# A minibinder against a UPF0033 domain protein

The target is a UPF0033 domain-containing protein from Piscirickettsiaceae.

Target sequence: MKSEPDVLDVSGLPCPMPLVKLKKYLSQNPEASTVTLIATDKGALKDIPAFCQVYGLSCELVSQEEKITFLIASKN

Starting binder sequence: SNMRKRELIARIFELMREIYALLKEIKHSPEARDRARTKFLAVVLKALGIIDDDDDVSGVNQAELEEVVRELAEIRDEVREEVAQ

The predicted pose of the binder on its target:
Amino acid sequence: MKSEPDVLDVSGLPCPMPLVKLKKYLSQNPEASTVTLIATDKGALKDIPAFCQVYGLSCELVSQEEKITFLIASKN
Amino acid sequence: SNMRKRELIARIFELMREIYALLKEIKHSPEARDRARTKFLAVVLKALGIIDDDDDVSGVNQAELEEVVRELAEIRDEVREEVAQ
């Protein structure tokens, strides 16, 4: 169940794998309201927001210091 | 058949990996690379919408998979030509 915030860590995975993992996570967790995605491939900076736009999800870039972190959430 | 669908899905991921690698090789024009990546990403997202349940391929539309393979092969050829510029 959802007693804690979900983190989807795709560090070290090259594109397209961050998209594949995010799509699978959402399919397996249809009730999830938020997920934090952590990536290291700079392609994620374009890929993840584009995915979110197509899937009707909000997408906030939280950090890109050492790793790229997105907060992804259902829109209402 | 389900075997054919799995073959098409495997081909799709193979093409995606190849195109991602080729895009990194476009060095002469960031604009050309960005245009190619944008076109490619649209097809990637289409493909992921089609094959998002990889445990059971019986409900996956084979004709849509075949279309994605054709689209990706065309993009791969376009990107290869761009790399050769």

All structures here are models, and every effect on binding is a computed estimate that has not been tested by experiment.

## Round 1

Q: Binder R37 sits on helix 2. What does reversing its charge with R37->E do?

A: Predicted binding is reduced. In the parent, the best design so far, R37 rests against target K46 and forms a salt bridge with target D47. Glutamate only grazes K46 and loses the bridge, and its negative charge probably sits poorly near D47. Binder Y20 also gives up its contact with target P16 and moves its hydrogen bond from D47 to target D41. The parent keeps R37.

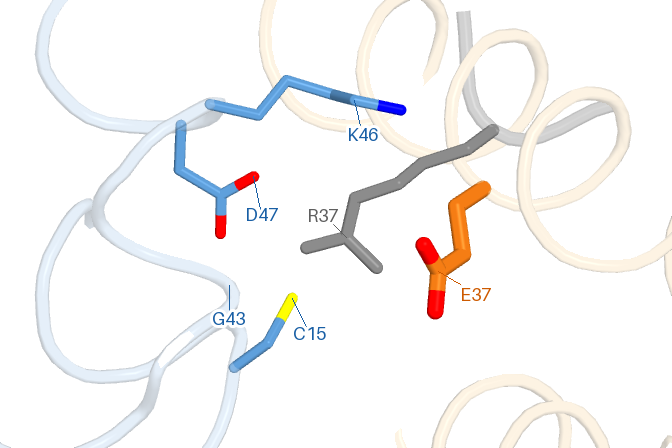
R37->E beside target C15, G43, K46 and D47, with the old side chain in gray, the new one in orange and target residues in blue. Here and below, any dashes link polar atoms that lie close in one sampled model; the text counts only contacts that most of the models share.

## Round 2

Q: How does a neutral, polar side chain fare at the same position, with R37->N?

A: Predicted affinity is much lower. Asparagine loses the salt bridge to target D47 and hardly reaches target K46, while the hydrogen bond from binder Y20 again shifts from D47 to target D41. Avoiding a negative charge is evidently not enough, which suggests that position 37 needs to engage D47. The contacts do not explain why asparagine fares worse than glutamate. R37 stays.

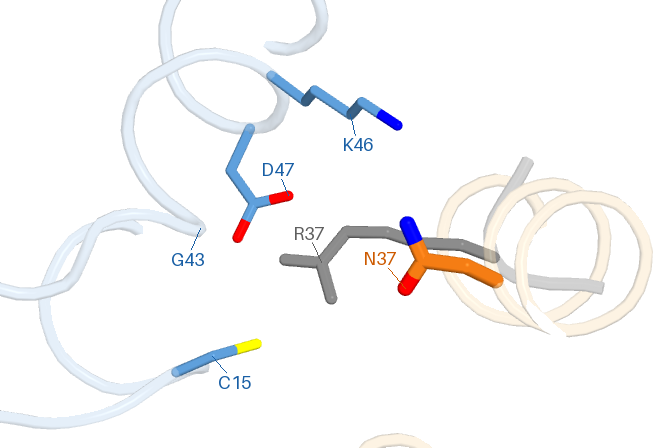
R37->N with target C15, G43, K46 and D47.

## Round 3

Q: Binder L41 lies one turn further along helix 2. What follows from L41->E?

A: The variant is predicted to bind far worse. Leucine packs against target D47 and A50, whereas the glutamate variant cannot be placed reliably on the target, so its contacts are unknown. A likely cause is the cost of burying a carboxylate beside the acidic D47. The parent retains L41.

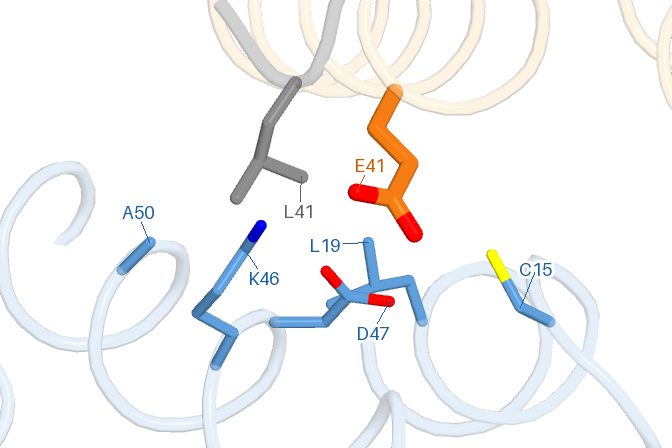
L41->E with target C15, L19, K46, D47 and A50.

## Round 4

Q: Near the end of binder helix 2, what is the effect of L48->R?

A: It is strongly disfavored by the calculation. L48 makes a hydrophobic contact with target L19, and with arginine the model finds no dependable binding arrangement. A long, positive side chain is plausibly a poor partner for that leucine, especially with target K23 and K24 nearby. The substitution is dropped.

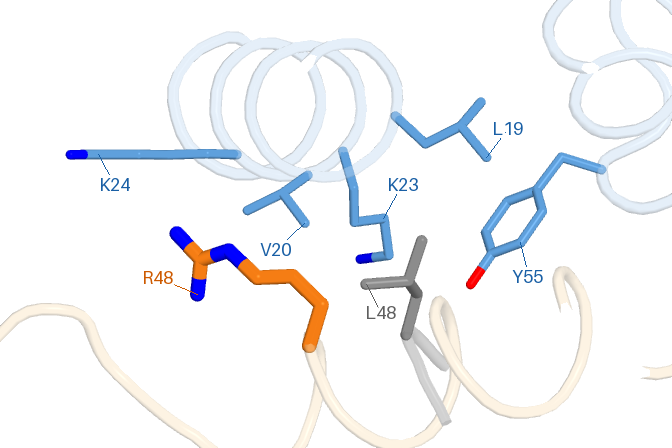
L48->R with target L19, V20, K23, K24 and Y55.

## Round 5

Q: What happens with a small, uncharged residue there, in L48->T?

A: Predicted binding is much weaker. This complex is also too uncertain for its contacts to be read. Threonine is shorter and more polar than leucine, so it probably cannot preserve the packing against target L19. It is also generally less suited to a helix. L48 remains.

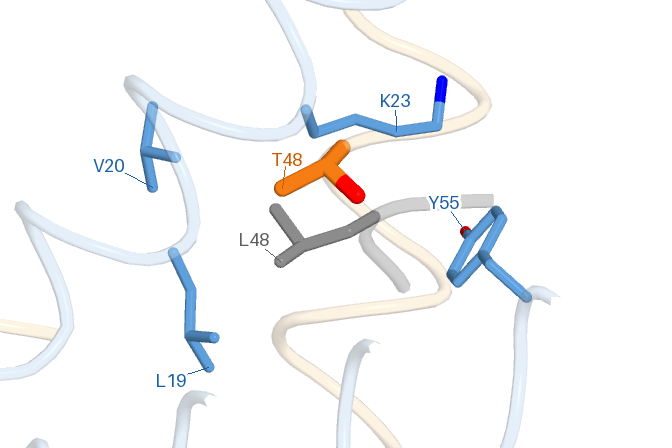
L48->T with target L19, V20, K23 and Y55.

## Round 6

Q: Binder D54 is in a loop after helix 2. How does D54->Q compare with the parent?

A: Predicted binding is essentially unchanged. Neither aspartate nor glutamine holds a consistent contact with the target, so this charge appears to matter little. Binder Y20 loses its packing on target P16 and trades target D47 for D41 as a hydrogen-bond partner, at no evident net cost. That hints that the same shift was not the main problem in round 1. The parent keeps D54.

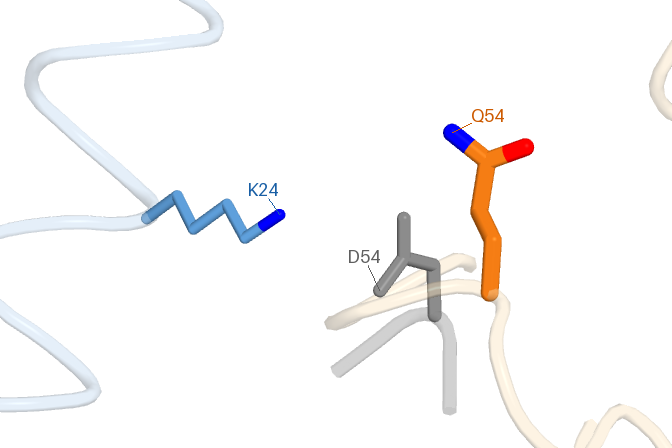
D54->Q with target K24.

## Round 7

Q: What does a large aromatic side chain do at binder position 48, with L48->W?

A: Predicted affinity is far lower. The parent's contact with target L19 gives way to a complex with no trustworthy placement. Tryptophan is largely nonpolar, so hydrophobicity alone seems insufficient here, and its rigid double ring may be too big for the space that leucine fills. It is not carried forward.

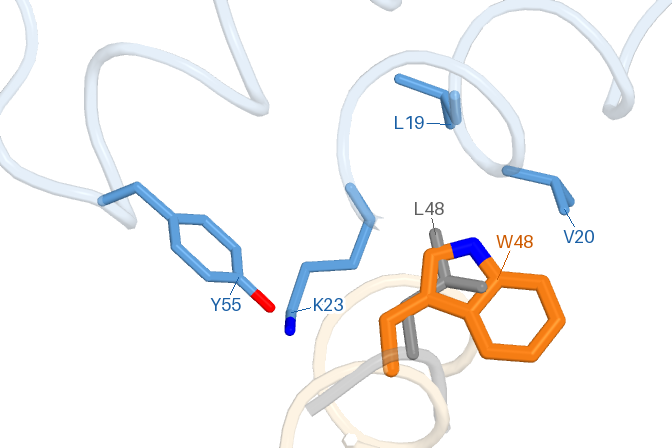
L48->W, laid onto the parent's pose, with target L19, V20, K23 and Y55.

## Round 8

Q: Turning to binder helix 1, what is the result of M16->Y?

A: Predicted binding is greatly reduced. M16 lies against target P16, a loop residue, and the tyrosine variant yields no reliable bound model. Flexible methionine can mold itself to a proline ring, while a stiffer, wider phenol may fail to fit. M16 is retained.

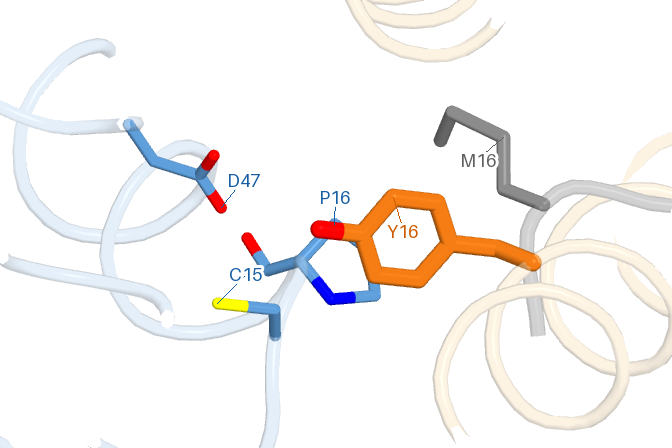
M16->Y with target C15, P16 and D47.

## Round 9

Q: Back on binder helix 2, how does L41->F fare?

A: It is predicted to bind worse. Phenylalanine keeps the contacts with target D47 and A50 and adds target L19, and binder R37 gains a hydrogen bond to the backbone of target G43. However, binder L45 loses touch with target V54. The ring may alter how the helix sits, so extra contacts need not mean a better fit. L41 stays.

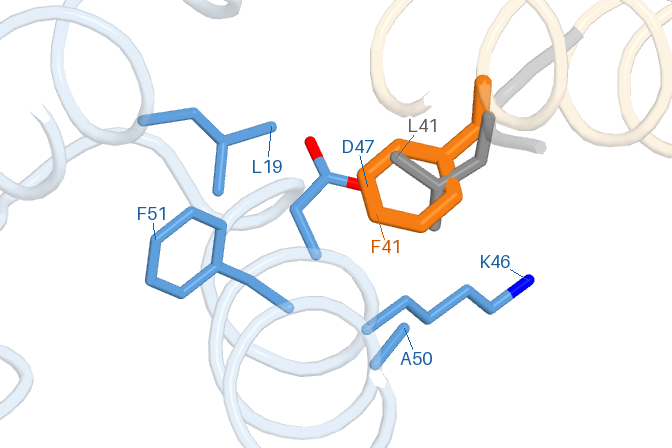
L41->F with target L19, K46, D47, A50 and F51.

## Round 10

Q: What comes of R37->W in the binder?

A: The calculation strongly disfavors it. Tryptophan cannot reproduce arginine's salt bridge with target D47, and the modelled complex is too uncertain to show any replacement. The indole may be too bulky for the polar patch at target K46 and D47. The parent is kept.

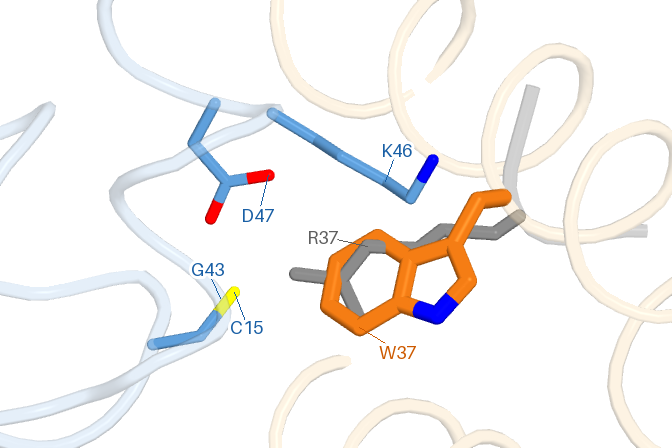
R37->W with target C15, G43, K46 and D47.

## Round 11

Q: D34->E lengthens an acidic side chain on binder helix 2 by one methylene group. What is the effect?

A: Predicted binding is improved. D34 already forms a salt bridge with target K46, and glutamate keeps that bridge while also packing against the lysine. The added reach probably lets the two side chains lie together with their charges still paired. E34 becomes part of the parent.

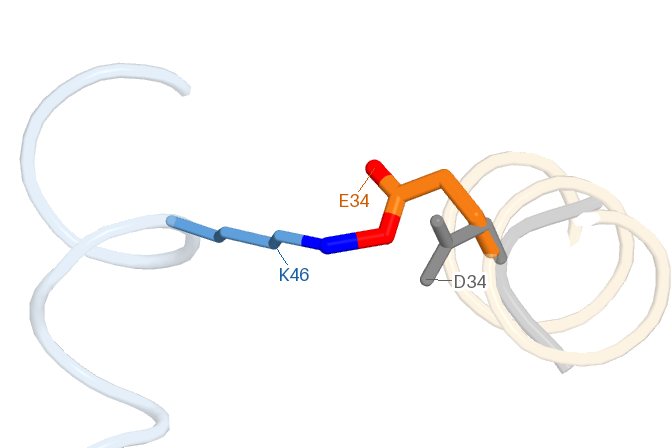
D34->E with target K46.

## Round 12

Q: With E34 in the binder, what does L41->Y do?

A: Predicted binding is far weaker. Leucine's contacts are with target D47 and A50, but those of tyrosine cannot be assigned because the binder has no convincing placement. Together with round 9, this suggests that an aromatic ring fits poorly here, and burying a hydroxyl may add to the cost. L41 is kept.

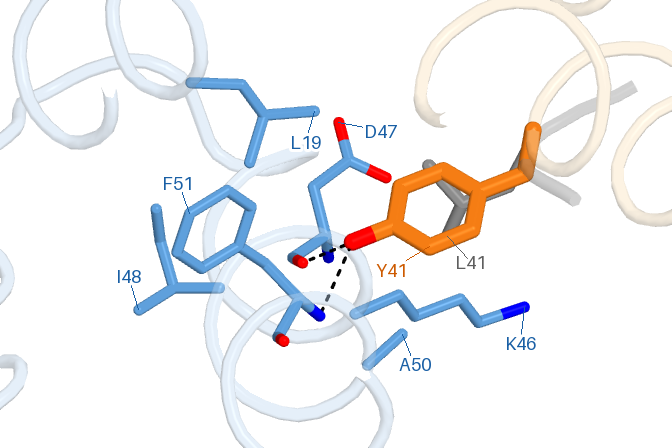
L41->Y with target L19, K46, D47, I48, A50 and F51.

## Round 13

Q: How does the binder respond to a shorter aliphatic residue, with L48->V?

A: Predicted affinity is lower. Valine touches target K23 in place of target L19, and binder E34 loses its packing against target K46. Valine does less harm than the similarly shaped but polar threonine did in the earlier parent. Position 48 thus seems to need both a nonpolar surface and leucine's reach, and it is left as it was.

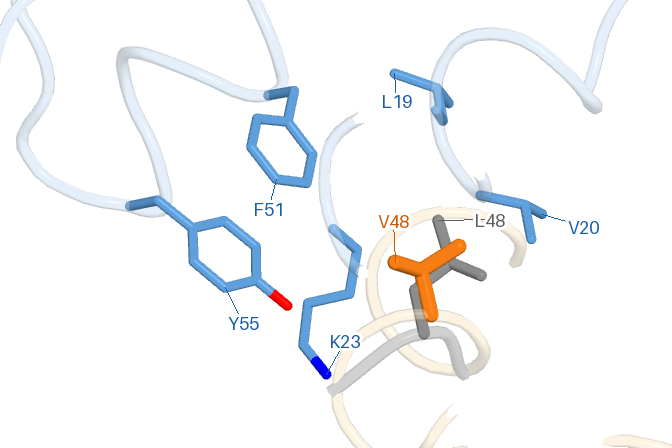
L48->V with target L19, V20, K23, F51 and Y55.

## Round 14

Q: What is the outcome when binder position 37 takes an imidazole ring, with R37->H?

A: Predicted binding is much stronger. In this parent, arginine contributes only its salt bridge with target D47. Histidine hydrogen-bonds to D47 and also rests against target K46. Around it, binder K24 gains a salt bridge with target D41, binder T38 hydrogen-bonds to K46, and binder L41 packs against that same lysine.

A reasonable inference is that the compact ring satisfies D47 while letting its neighbors settle against the target. Glutamate and asparagine are also smaller than arginine but did not engage D47, and tryptophan is much bulkier than histidine. H37 joins E34 in the parent.

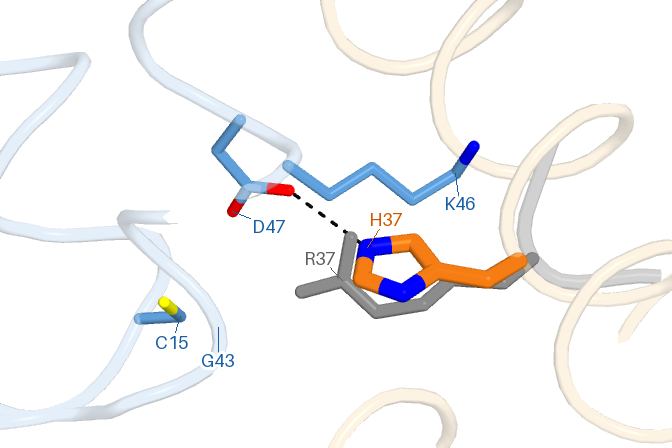
R37->H with target C15, G43, K46 and D47.

## Round 15

Q: F40->A removes an aromatic ring from binder helix 2. What happens?

A: The substitution is favored by the calculation. Neither phenylalanine nor alanine makes a lasting contact with the target, so the contacts do not explain the gain. Alanine's strong preference for helices could help indirectly, though that is conjecture. A40 is carried forward with E34 and H37.

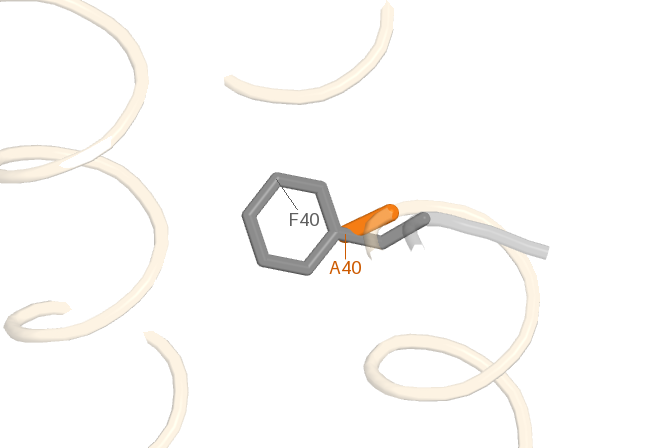
F40->A, with no target residue close enough to be drawn.

## Round 16

Q: Binder L45 lies between L41 and L48 on helix 2. What does L45->F do?

A: Predicted binding is reduced. Phenylalanine preserves leucine's contacts with target A50 and F51 and reaches target L19 and V54 as well. Meanwhile, binder L41 loses A50 and binder L48 loses L19. The ring appears to gain its contacts at the expense of both neighbors, so the parent keeps L45.

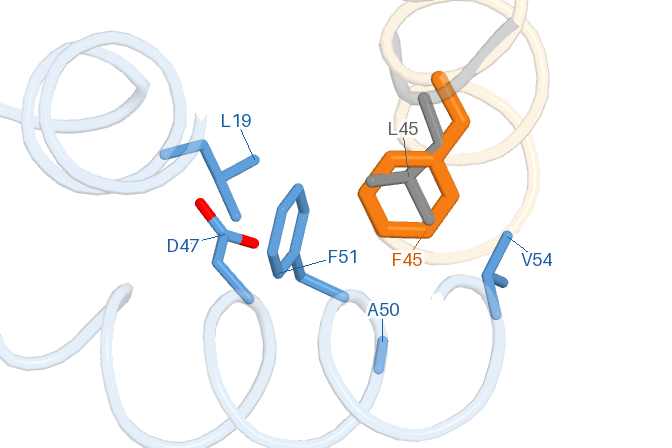
L45->F with target L19, D47, A50, F51 and V54.

## Round 17

Q: What is the effect of removing a binder side chain altogether, with L41->G?

A: The variant is predicted to bind much worse. Leucine packs against target K46, D47 and A50, and glycine maintains none of these contacts. Binder H37 picks up target G43 and binder L45 picks up target L19, but neither makes up the loss. Glycine probably leaves a gap in the interface and may also loosen the helix. L41 is retained.

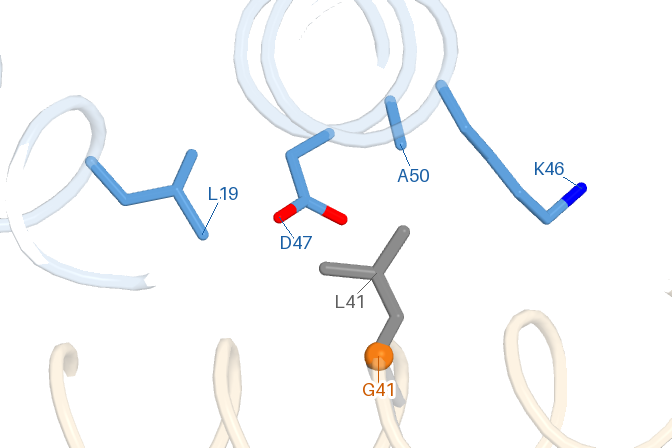
L41->G with target L19, K46, D47 and A50.

## The resulting design

The best design of the series carries D34->E/R37->H/F40->A. It is predicted to bind far better than the start, and its interface is modelled with confidence.

Final binder sequence: SNMRKRELIARIFELMREIYALLKEIKHSPEARERAHTKALAVVLKALGIIDDDDDVSGVNQAELEEVVRELAEIRDEVREEVAQ

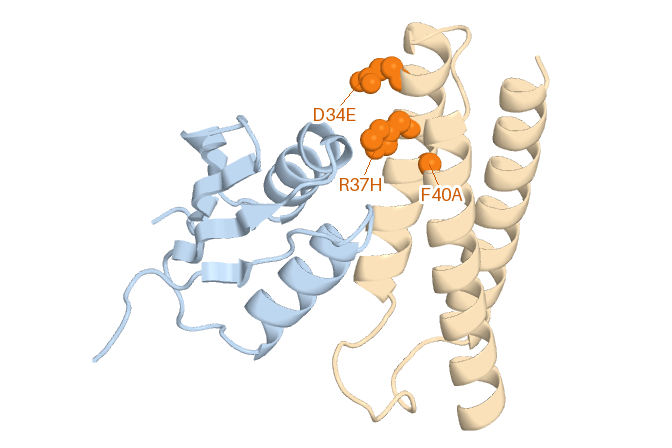
The whole final complex, with the target in pale blue, the binder in pale orange and the side chains of D34->E/R37->H/F40->A as orange spheres.

## What this target wants from a binder

The predictions favor a close polar fit around target K46 and D47. Glutamate at binder position 34 pairs with K46 and packs against it, histidine at 37 touches K46 and hydrogen-bonds to D47, and binder T38 adds a hydrogen bond to K46. Alanine is preferred to phenylalanine at position 40, which has no consistent target contact.

Further along helix 2, the predictions favor leucine at 41, 45 and 48 over every alternative tried. Binder L41 covers target K46, D47 and A50, L45 meets target A50 and F51, and L48 meets target L19 and K23. On helix 1, methionine at 16 suits target P16 better than tyrosine does.

Other modelled contacts come from positions that were never varied, so their preferences are unknown. Binder F13 lies against target V20, binder Y20 against target C15, P16 and D47, and binder K24 pairs with target D41. In the binder's loop, the I51 backbone hydrogen-bonds to target K23, while D53 forms a salt bridge with K23 and a hydrogen bond with target S27.

The calculations argue against glutamate, asparagine or tryptophan at binder position 37, against aromatic rings at 16, 41, 45 and 48, and against the charged or smaller replacements tried at 41 and 48. Overall, they favor side chains that fill their own site while leaving their neighbors' contacts intact.